Designing a minibinder for a ClbS/DfsB family protein

The target, a ClbS/DfsB family four-helix bundle protein from Demequina, possibly a single domain: MVSSVVPAPHLSRRAARPYDEEAWPPPRSTSLISQGDARLDALLVHADAGRDRILGDAYLGRRTADVLTHLHAWHLLFFDWMDAEFAREEPDFPAPGYTWRDLTALNDALYMAHRHWTYPQARDLLIESHARMCALLRRLDDDRLFDTEARPWLGRESLAEVAHECLGNHYAWGEVVLAKAEAE

The starting binder, 70 residues long: MKYKLTEEEYEEIKRLFEEEGLEETWFRVYLRELLLDKYGGEITPEELEEAIERLAREFIEWLEEERRRR

Folding the sequences together gives this model.
Amino acid sequence: MVSSVVPAPHLSRRAARPYDEEAWPPPRSTSLISQGDARLDALLVHADAGRDRILGDAYLGRRTADVLTHLHAWHLLFFDWMDAEFAREEPDFPAPGYTWRDLTALNDALYMAHRHWTYPQARDLLIESHARMCALLRRLDDDRLFDTEARPWLGRESLAEVAHECLGNHYAWGEVVLAKAEAE
Amino acid sequence: MKYKLTEEEYEEIKRLFEEEGLEETWFRVYLRELLLDKYGGEITPEELEEAIERLAREFIEWLEEERRRR
Repeated sequence: MVSSVVPAPHLSRRAARPYDEEAWPPPRSTSLISQGDARLDALLVHADAGRDRILGDAYLGRRTADVLTHLHAWHLLFFDWMDAEFAREEPDFPAPGYTWRDLTALNDALYMAHRHWTYPQARDLLIESHARMCALLRRLDDDRLFDTEARPWLGRESLAEVAHECLGNHYAWGEVVLAKAEAE
Repeated sequence: MKYKLTEEEYEEIKRLFEEEGLEETWFRVYLRELLLDKYGGEITPEELEEAIERLAREFIEWLEEERRRR
């Protein structure tokens, strides 16, 4: 998941302000969910149109389905982090056996674990895990979502920011990847 | 400044931004881990937060300048 590619001329426009909270408004749970819903719908329009495409340089020569399973896989990681929290344990972050410095290796492993799904299967899995994320977020109150100090494993980041990175922001990456492949 | 990134680290972070989607929230998480790996026996919590903020600003400024050069 973090194999997201920021648009080339503005690779990290939002990241030019990782440190300016006003320029990165934390979404409220309803806004977070509705933006995620809208981005998923837009993503799937592009994905359906190119469902049989091999993406070339836009995504490591992988399939359109592999974009969808990548997004799904990061939902599964999010659920693992929340399961650990609900059990009052510190999650393995981002994943068991991986640090954030191992991001490329983690993303390769997620690809290898999910590359066997067909496009219809990948699509269904993504829609299902998206709905599961939204249901989970609706159960959390705003205090839990926006607290920047409750989770030492996140440092000073909030759960809302993390959820956004697994929802609408990540789907936006998928749209960019698919658009780039279409233009090839 | 006392807590710095090497050129190799700048280039790797740039690659992660471009190829692996390291941005915004994940960038600060990444920096925290990197600084603790490099300086964990020395850096205080207050110094760590200051270094994360400073280095993130410096990296973004560097990246924007790289892009303006075309």

In the starting complex, the binder's first helix lies against target Leu103, Thr104 and Asn107. Its second helix meets the target's aromatic Phe93 and Trp100, basic Arg101, and acidic Glu157, Glu161 and Glu165. Its third reaches target Arg156. All structures and binding outcomes here are computed, not measured. Each change is made to the binder's working design, the best so far, and judged against it.

Design 1. The leucine 16 to tryptophan variant's engagement with the target is predicted to fade. Leu16, in the first helix, only grazes target Leu103 and Thr104. The variant cannot be placed reliably, so crowding by the larger ring is only a guess. Leucine stays.

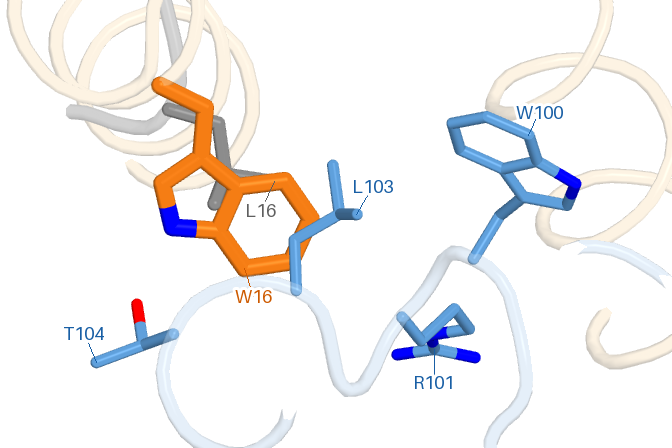
Leucine 16 to tryptophan near target Trp100, Arg101, Leu103 and Thr104, with the old side chain gray, the new one orange and target residues blue. Dashes in these pictures mark polar contacts in a single prediction; only those that persist from model to model count as bonds in the text.

Design 2. If leucine 34 to valine and glutamate 64 to aspartate are introduced, the predicted verdict is little change. In the second helix, valine rests against target Arg101 as leucine does, suggesting that a shorter hydrocarbon suffices. Position 64, in the third helix, goes from no lasting contact to brushing target Ser12. Neither change is kept.

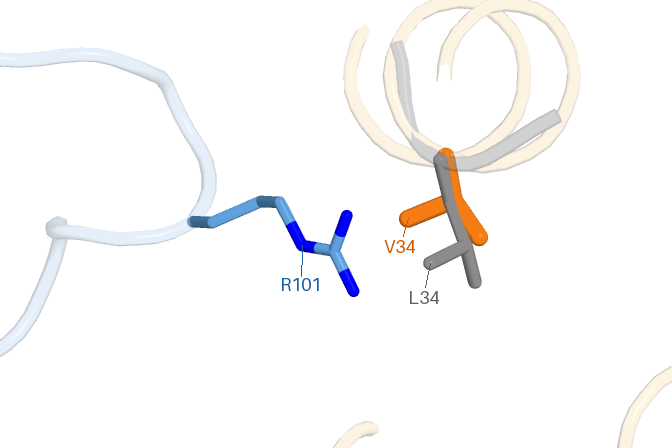
Leucine 34 to valine beside target Arg101.

Design 3. The variant with arginine 28 to glutamine and arginine 67 to leucine is predicted to be a weaker binder. Arg28, in the second helix, lies against target Pro18 and Glu157, while Arg67, in the third, skims target Ala8 and Leu11. Losing positive charge near an acidic surface may matter, but the new placement is too uncertain to tell. Both arginines stay.

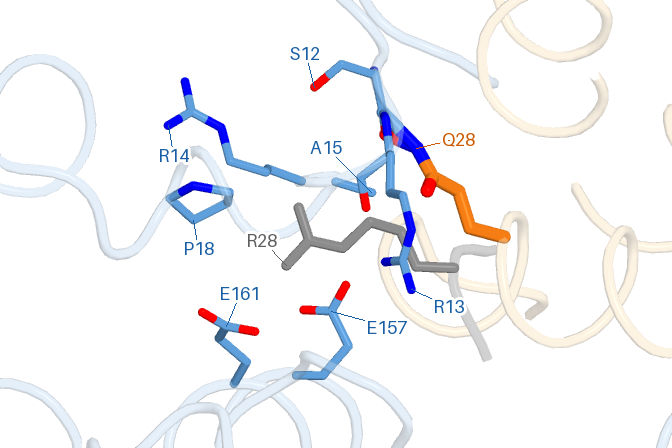
Arginine 28 to glutamine, with target Arg14, Pro18, Glu157 and Glu161.

Design 4. Introducing valine 29 to phenylalanine is expected to raise binding. From the second helix, valine reaches target Phe93 and Trp100. The ring keeps these and adds target Leu154, Glu157 and Val162, probably filling a largely hydrophobic pocket that valine leaves partly empty. The binder shifts, and its Thr25 gains a hydrogen bond to target Glu165. This becomes the working design.

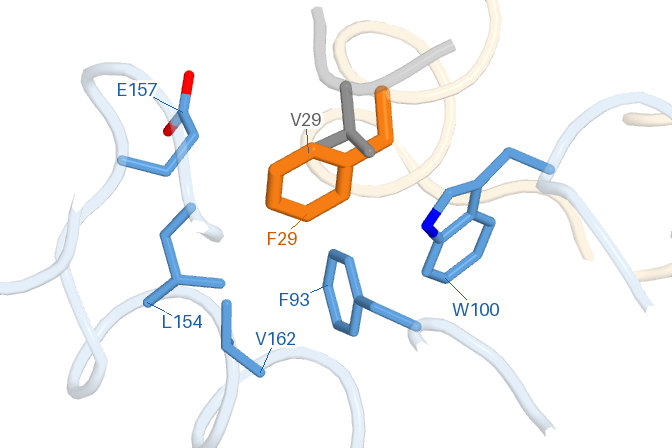
Valine 29 to phenylalanine among target Phe93, Trp100, Leu154, Glu157 and Val162.

Design 5. Applied together, tyrosine 30 to leucine and glutamate 33 to valine strongly disfavor predicted binding. Both sit in the second helix. Leu30 keeps target Trp100 but loses Arg101. Val33 touches both, yet cannot make glutamate's hydrogen bonds to target Thr99 and the Trp100 backbone. The binder also moves, breaking its Arg15 bond to target Thr104. This design cannot apportion the loss, and both changes are dropped.

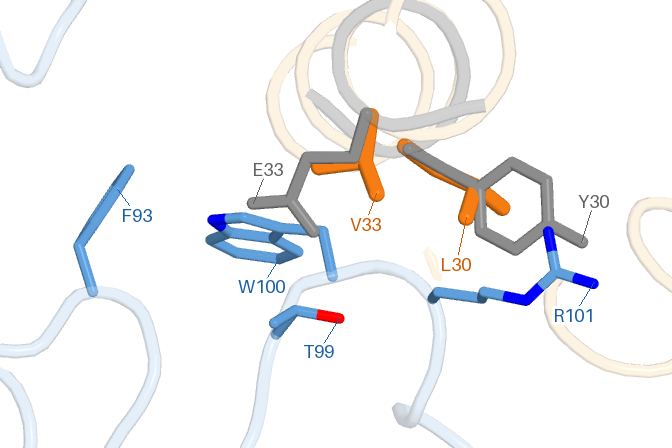
Glutamate 33 to valine and tyrosine 30 to leucine, with target Phe93, Thr99, Trp100 and Arg101.

Design 6. With arginine 28 to lysine, the modelled complex seems about as tightly bound. Since the shift that came with Phe29, Arg28 only brushes target Glu157, and lysine does likewise. Equal charge and slight contact plausibly explain the tie. Arginine stays.

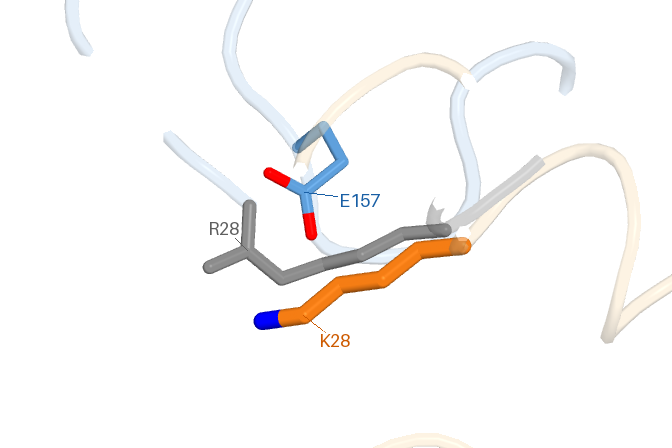
Arginine 28 to lysine near target Glu157.

Design 7. With glutamate 20 to alanine and phenylalanine 29 to alanine, predicted engagement fades sharply. Glu20, at the end of the first helix, loses its hydrogen bonds to target Thr104 and Asn107, and in the shifted complex the Ala20 backbone bonds to target His70 and His170 instead. Ala29 touches only target Trp100. Emptying that pocket probably contributes, given design 4, but the effects are not separated. Neither change is kept.

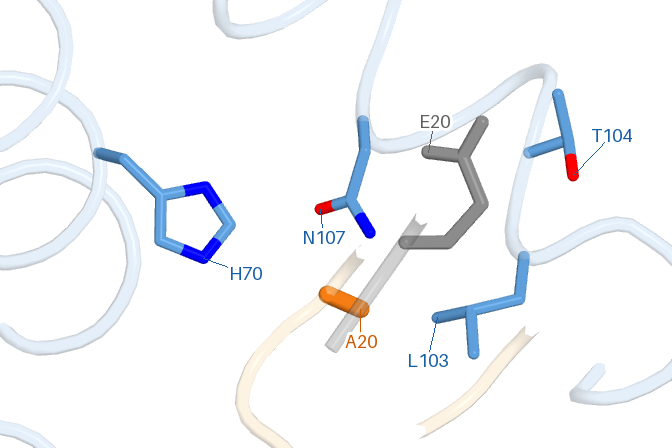
Glutamate 20 to alanine, with target His70, Leu103, Thr104 and Asn107.

Design 8. If glutamate 20 to glutamine and glutamate 33 to phenylalanine are introduced, the predicted verdict is impairment. Gln20 still bonds to target Asn107 but lets go of Thr104. Phe33 covers target Thr99, Trp100 and Arg101 without hydrogen bonding, and the binder shifts. Either change could be responsible, and both glutamates stay.

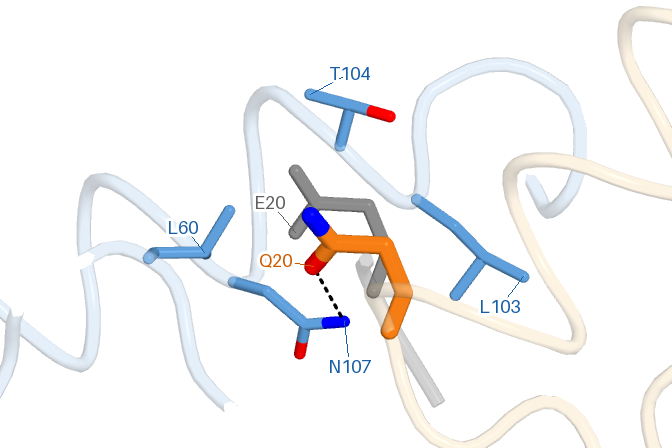
Glutamate 20 to glutamine, with target Leu60, Leu103, Thr104 and Asn107.

Design 9. The glutamate 19 to isoleucine variant is predicted to be a stronger binder. Glu19, in the first helix, has no lasting partner, whereas isoleucine settles against Leu60 in a target loop. Burying these hydrocarbon surfaces together apparently outweighs the loss of the binder's Glu20 hydrogen bond to target Thr104. Ile19 joins Phe29 in the working design.

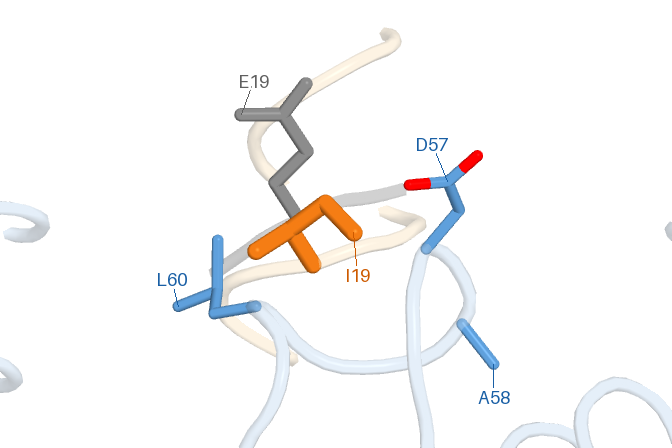
Glutamate 19 to isoleucine beside target Asp57, Ala58 and Leu60.

Design 10. Introducing glutamate 20 to glutamine and glutamate 24 to aspartate is expected to lower binding. Gln20 preserves the bonds to target Asn107 but loses touch with Leu103. At the start of the second helix, Asp24 gives up a backbone hydrogen bond to target Glu165, touches target Leu11, and brings its negative charge close to Glu165. Repulsion is plausible, though binder Arg15 also loses target Thr104. Both changes are dropped.

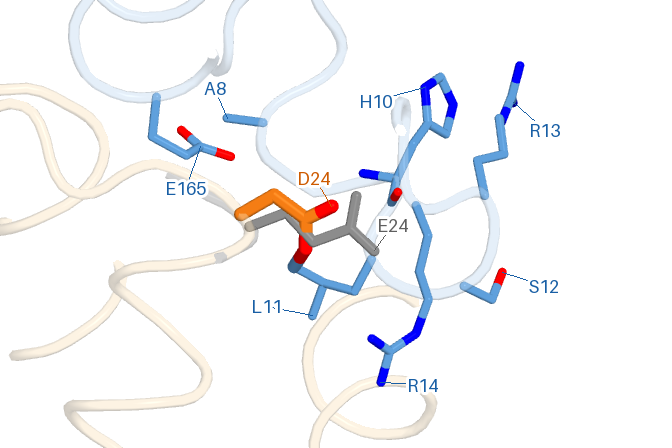
Glutamate 24 to aspartate, with target Leu11, Arg14 and Glu165.

Design 11. Applied together, glycine 21 to threonine and tryptophan 26 to isoleucine strongly disfavor predicted binding. In the loop between the first two helices, Thr21 presses against target Trp173, which glycine only skims. Trp26, in the second helix, contacts target Trp74, Trp81, Trp100, Val162, Glu165 and Cys166, while isoleucine retains only Trp100. The binder shifts and its Ile19 leaves target Leu60. Either branched side chain might disturb the fit around this turn, and neither is kept.

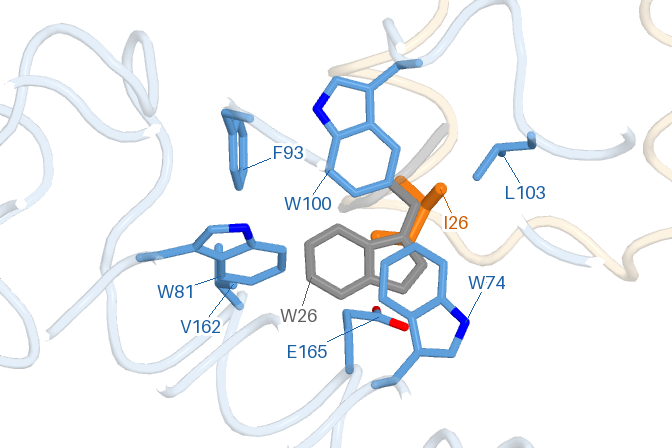
Tryptophan 26 to isoleucine, with target Trp74, Trp81, Trp100, Val162 and Glu165.

Design 12. With glutamate 23 to glycine and tryptophan 26 to glycine, the modelled complex seems more tightly bound. Glu23, in the loop, holds a negative charge near target Glu165. Both glycines instead bond to Glu165 through their backbones. Binder Thr25 loses a hydrogen bond to that residue but gains contact with target Glu161 and Val162. Relieved repulsion and a closer backbone approach may repay the loss of the tryptophan's broad contacts, so lost bulk alone is unlikely to explain design 11. The pair enters the working design, with the credit undivided.

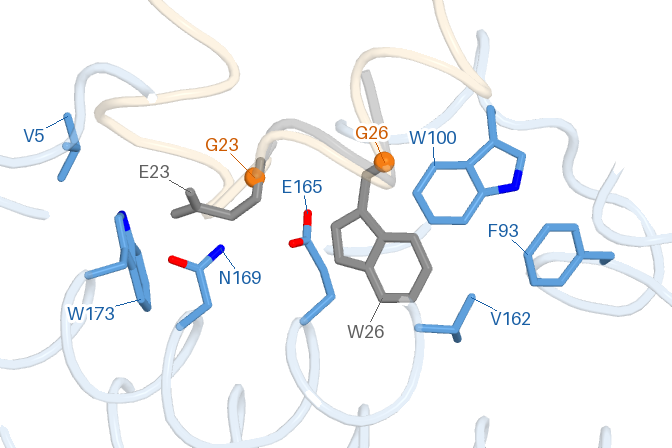
Tryptophan 26 to glycine and glutamate 23 to glycine, with target Trp100, Val162, Glu165 and Asn169.

Design 13. With glutamate 33 to valine alone, predicted engagement remains steady. Glutamate hydrogen bonds to target Thr99 and the backbone of Trp100 and Arg101, while valine merely leans on Arg101. The contacts do not explain the tie, though bonds exposed to water often add little. Suspicion for design 5 moves toward Leu30, although the background differs. Glu33 stays.

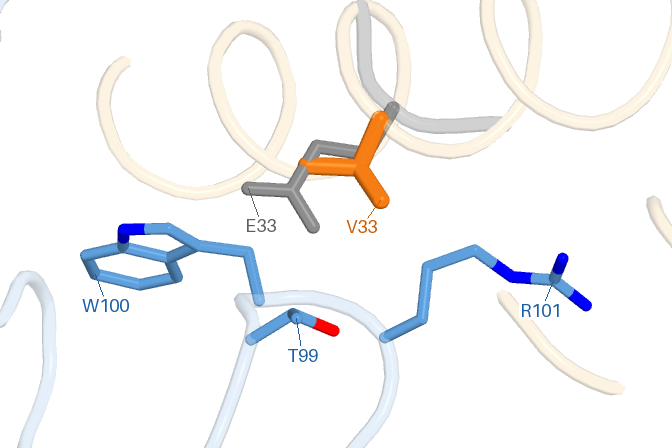
Glutamate 33 to valine beside target Thr99, Trp100 and Arg101.

Design 14. If arginine 15 to tyrosine and glutamate 33 to valine are introduced, the predicted verdict is little change. In the first helix, Tyr15 trades a hydrogen bond to target Thr104 for glancing contact with it and target Leu60. Val33 again touches only target Arg101. Binder Glu20 regains its bond to Thr104, perhaps compensating. Neither change is kept.

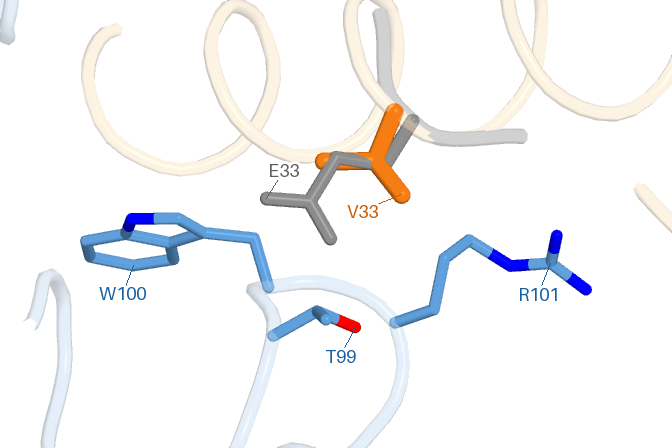
Glutamate 33 to valine, with target Thr99, Trp100 and Arg101.

Design 15. The glutamate 33 to isoleucine variant is predicted to be an about equally effective binder. Like valine, isoleucine gives up the hydrogen bonds and keeps only target Arg101, though here the binder shifts. The position seems to tolerate a branched hydrocarbon without profiting from it. Glu33 stays.

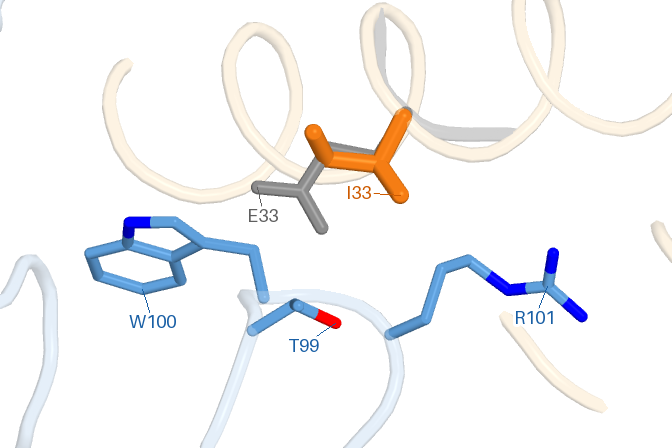
Glutamate 33 to isoleucine beside target Thr99, Trp100 and Arg101.

Design 16. Introducing phenylalanine 17 to leucine and glutamate 20 to glycine is expected to lower binding. Leu17, in the first helix, preserves the backbone bond to target Trp173. Gly20 loses target Leu103, Thr104 and Asn107, and its backbone bonds to target His70 instead. That makes position 20 the likelier cause, although it is not tested alone. Both changes are dropped.

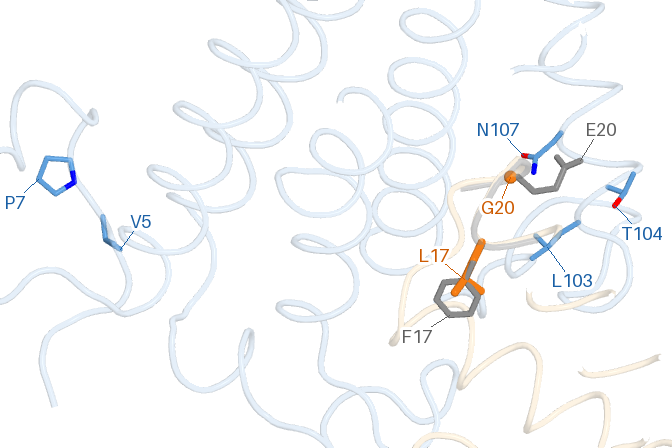
Glutamate 20 to glycine and phenylalanine 17 to leucine, with target Pro7, Leu103, Thr104 and Asn107.

The best overall is design 12, carrying Ile19, Gly23, Gly26 and Phe29. It is predicted to bind far better than the start, with a confidently modelled interface.

Its sequence: MKYKLTEEEYEEIKRLFEIEGLGETGFRFYLRELLLDKYGGEITPEELEEAIERLAREFIEWLEEERRRR

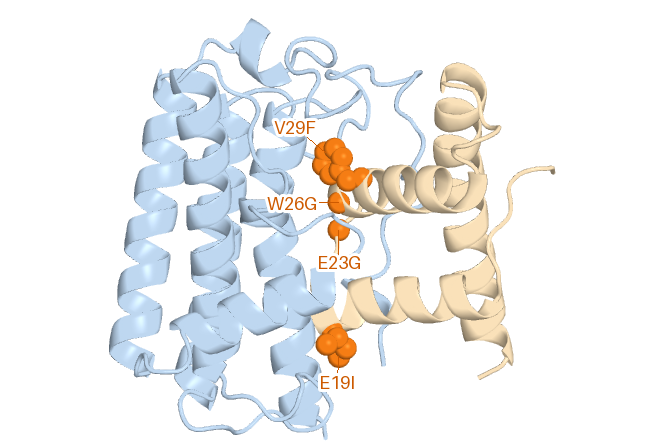
The whole final complex, with the target pale blue, the binder pale orange and side chains that differ from the start as orange spheres.

For this target, the predictions most clearly favor an aromatic ring at binder position 29, among target Phe93, Trp100, Leu154 and Val162, and a hydrophobic side chain at 19, against target Leu60. Around target Glu165 they favor glycines at 23 and 26 together, offering backbone hydrogen bonds in place of charge and bulk. They also favor keeping Glu20 beside target Leu103, Thr104 and Asn107: every design replacing it fares worse, though each carries a second change. The binder's salt bridges, Asp37 to target Arg101 and Glu49 to target Arg156, are present at both start and finish but go untested.

Binder positions 15, 33 and 34 appear more forgiving, and 28 accepts lysine. The predictions argue against tryptophan at 16 and, less certainly because the changes come in pairs, against leucine at 30, aspartate at 24, threonine at 21 with isoleucine at 26, and removing the positive charges at 28 and 67 together.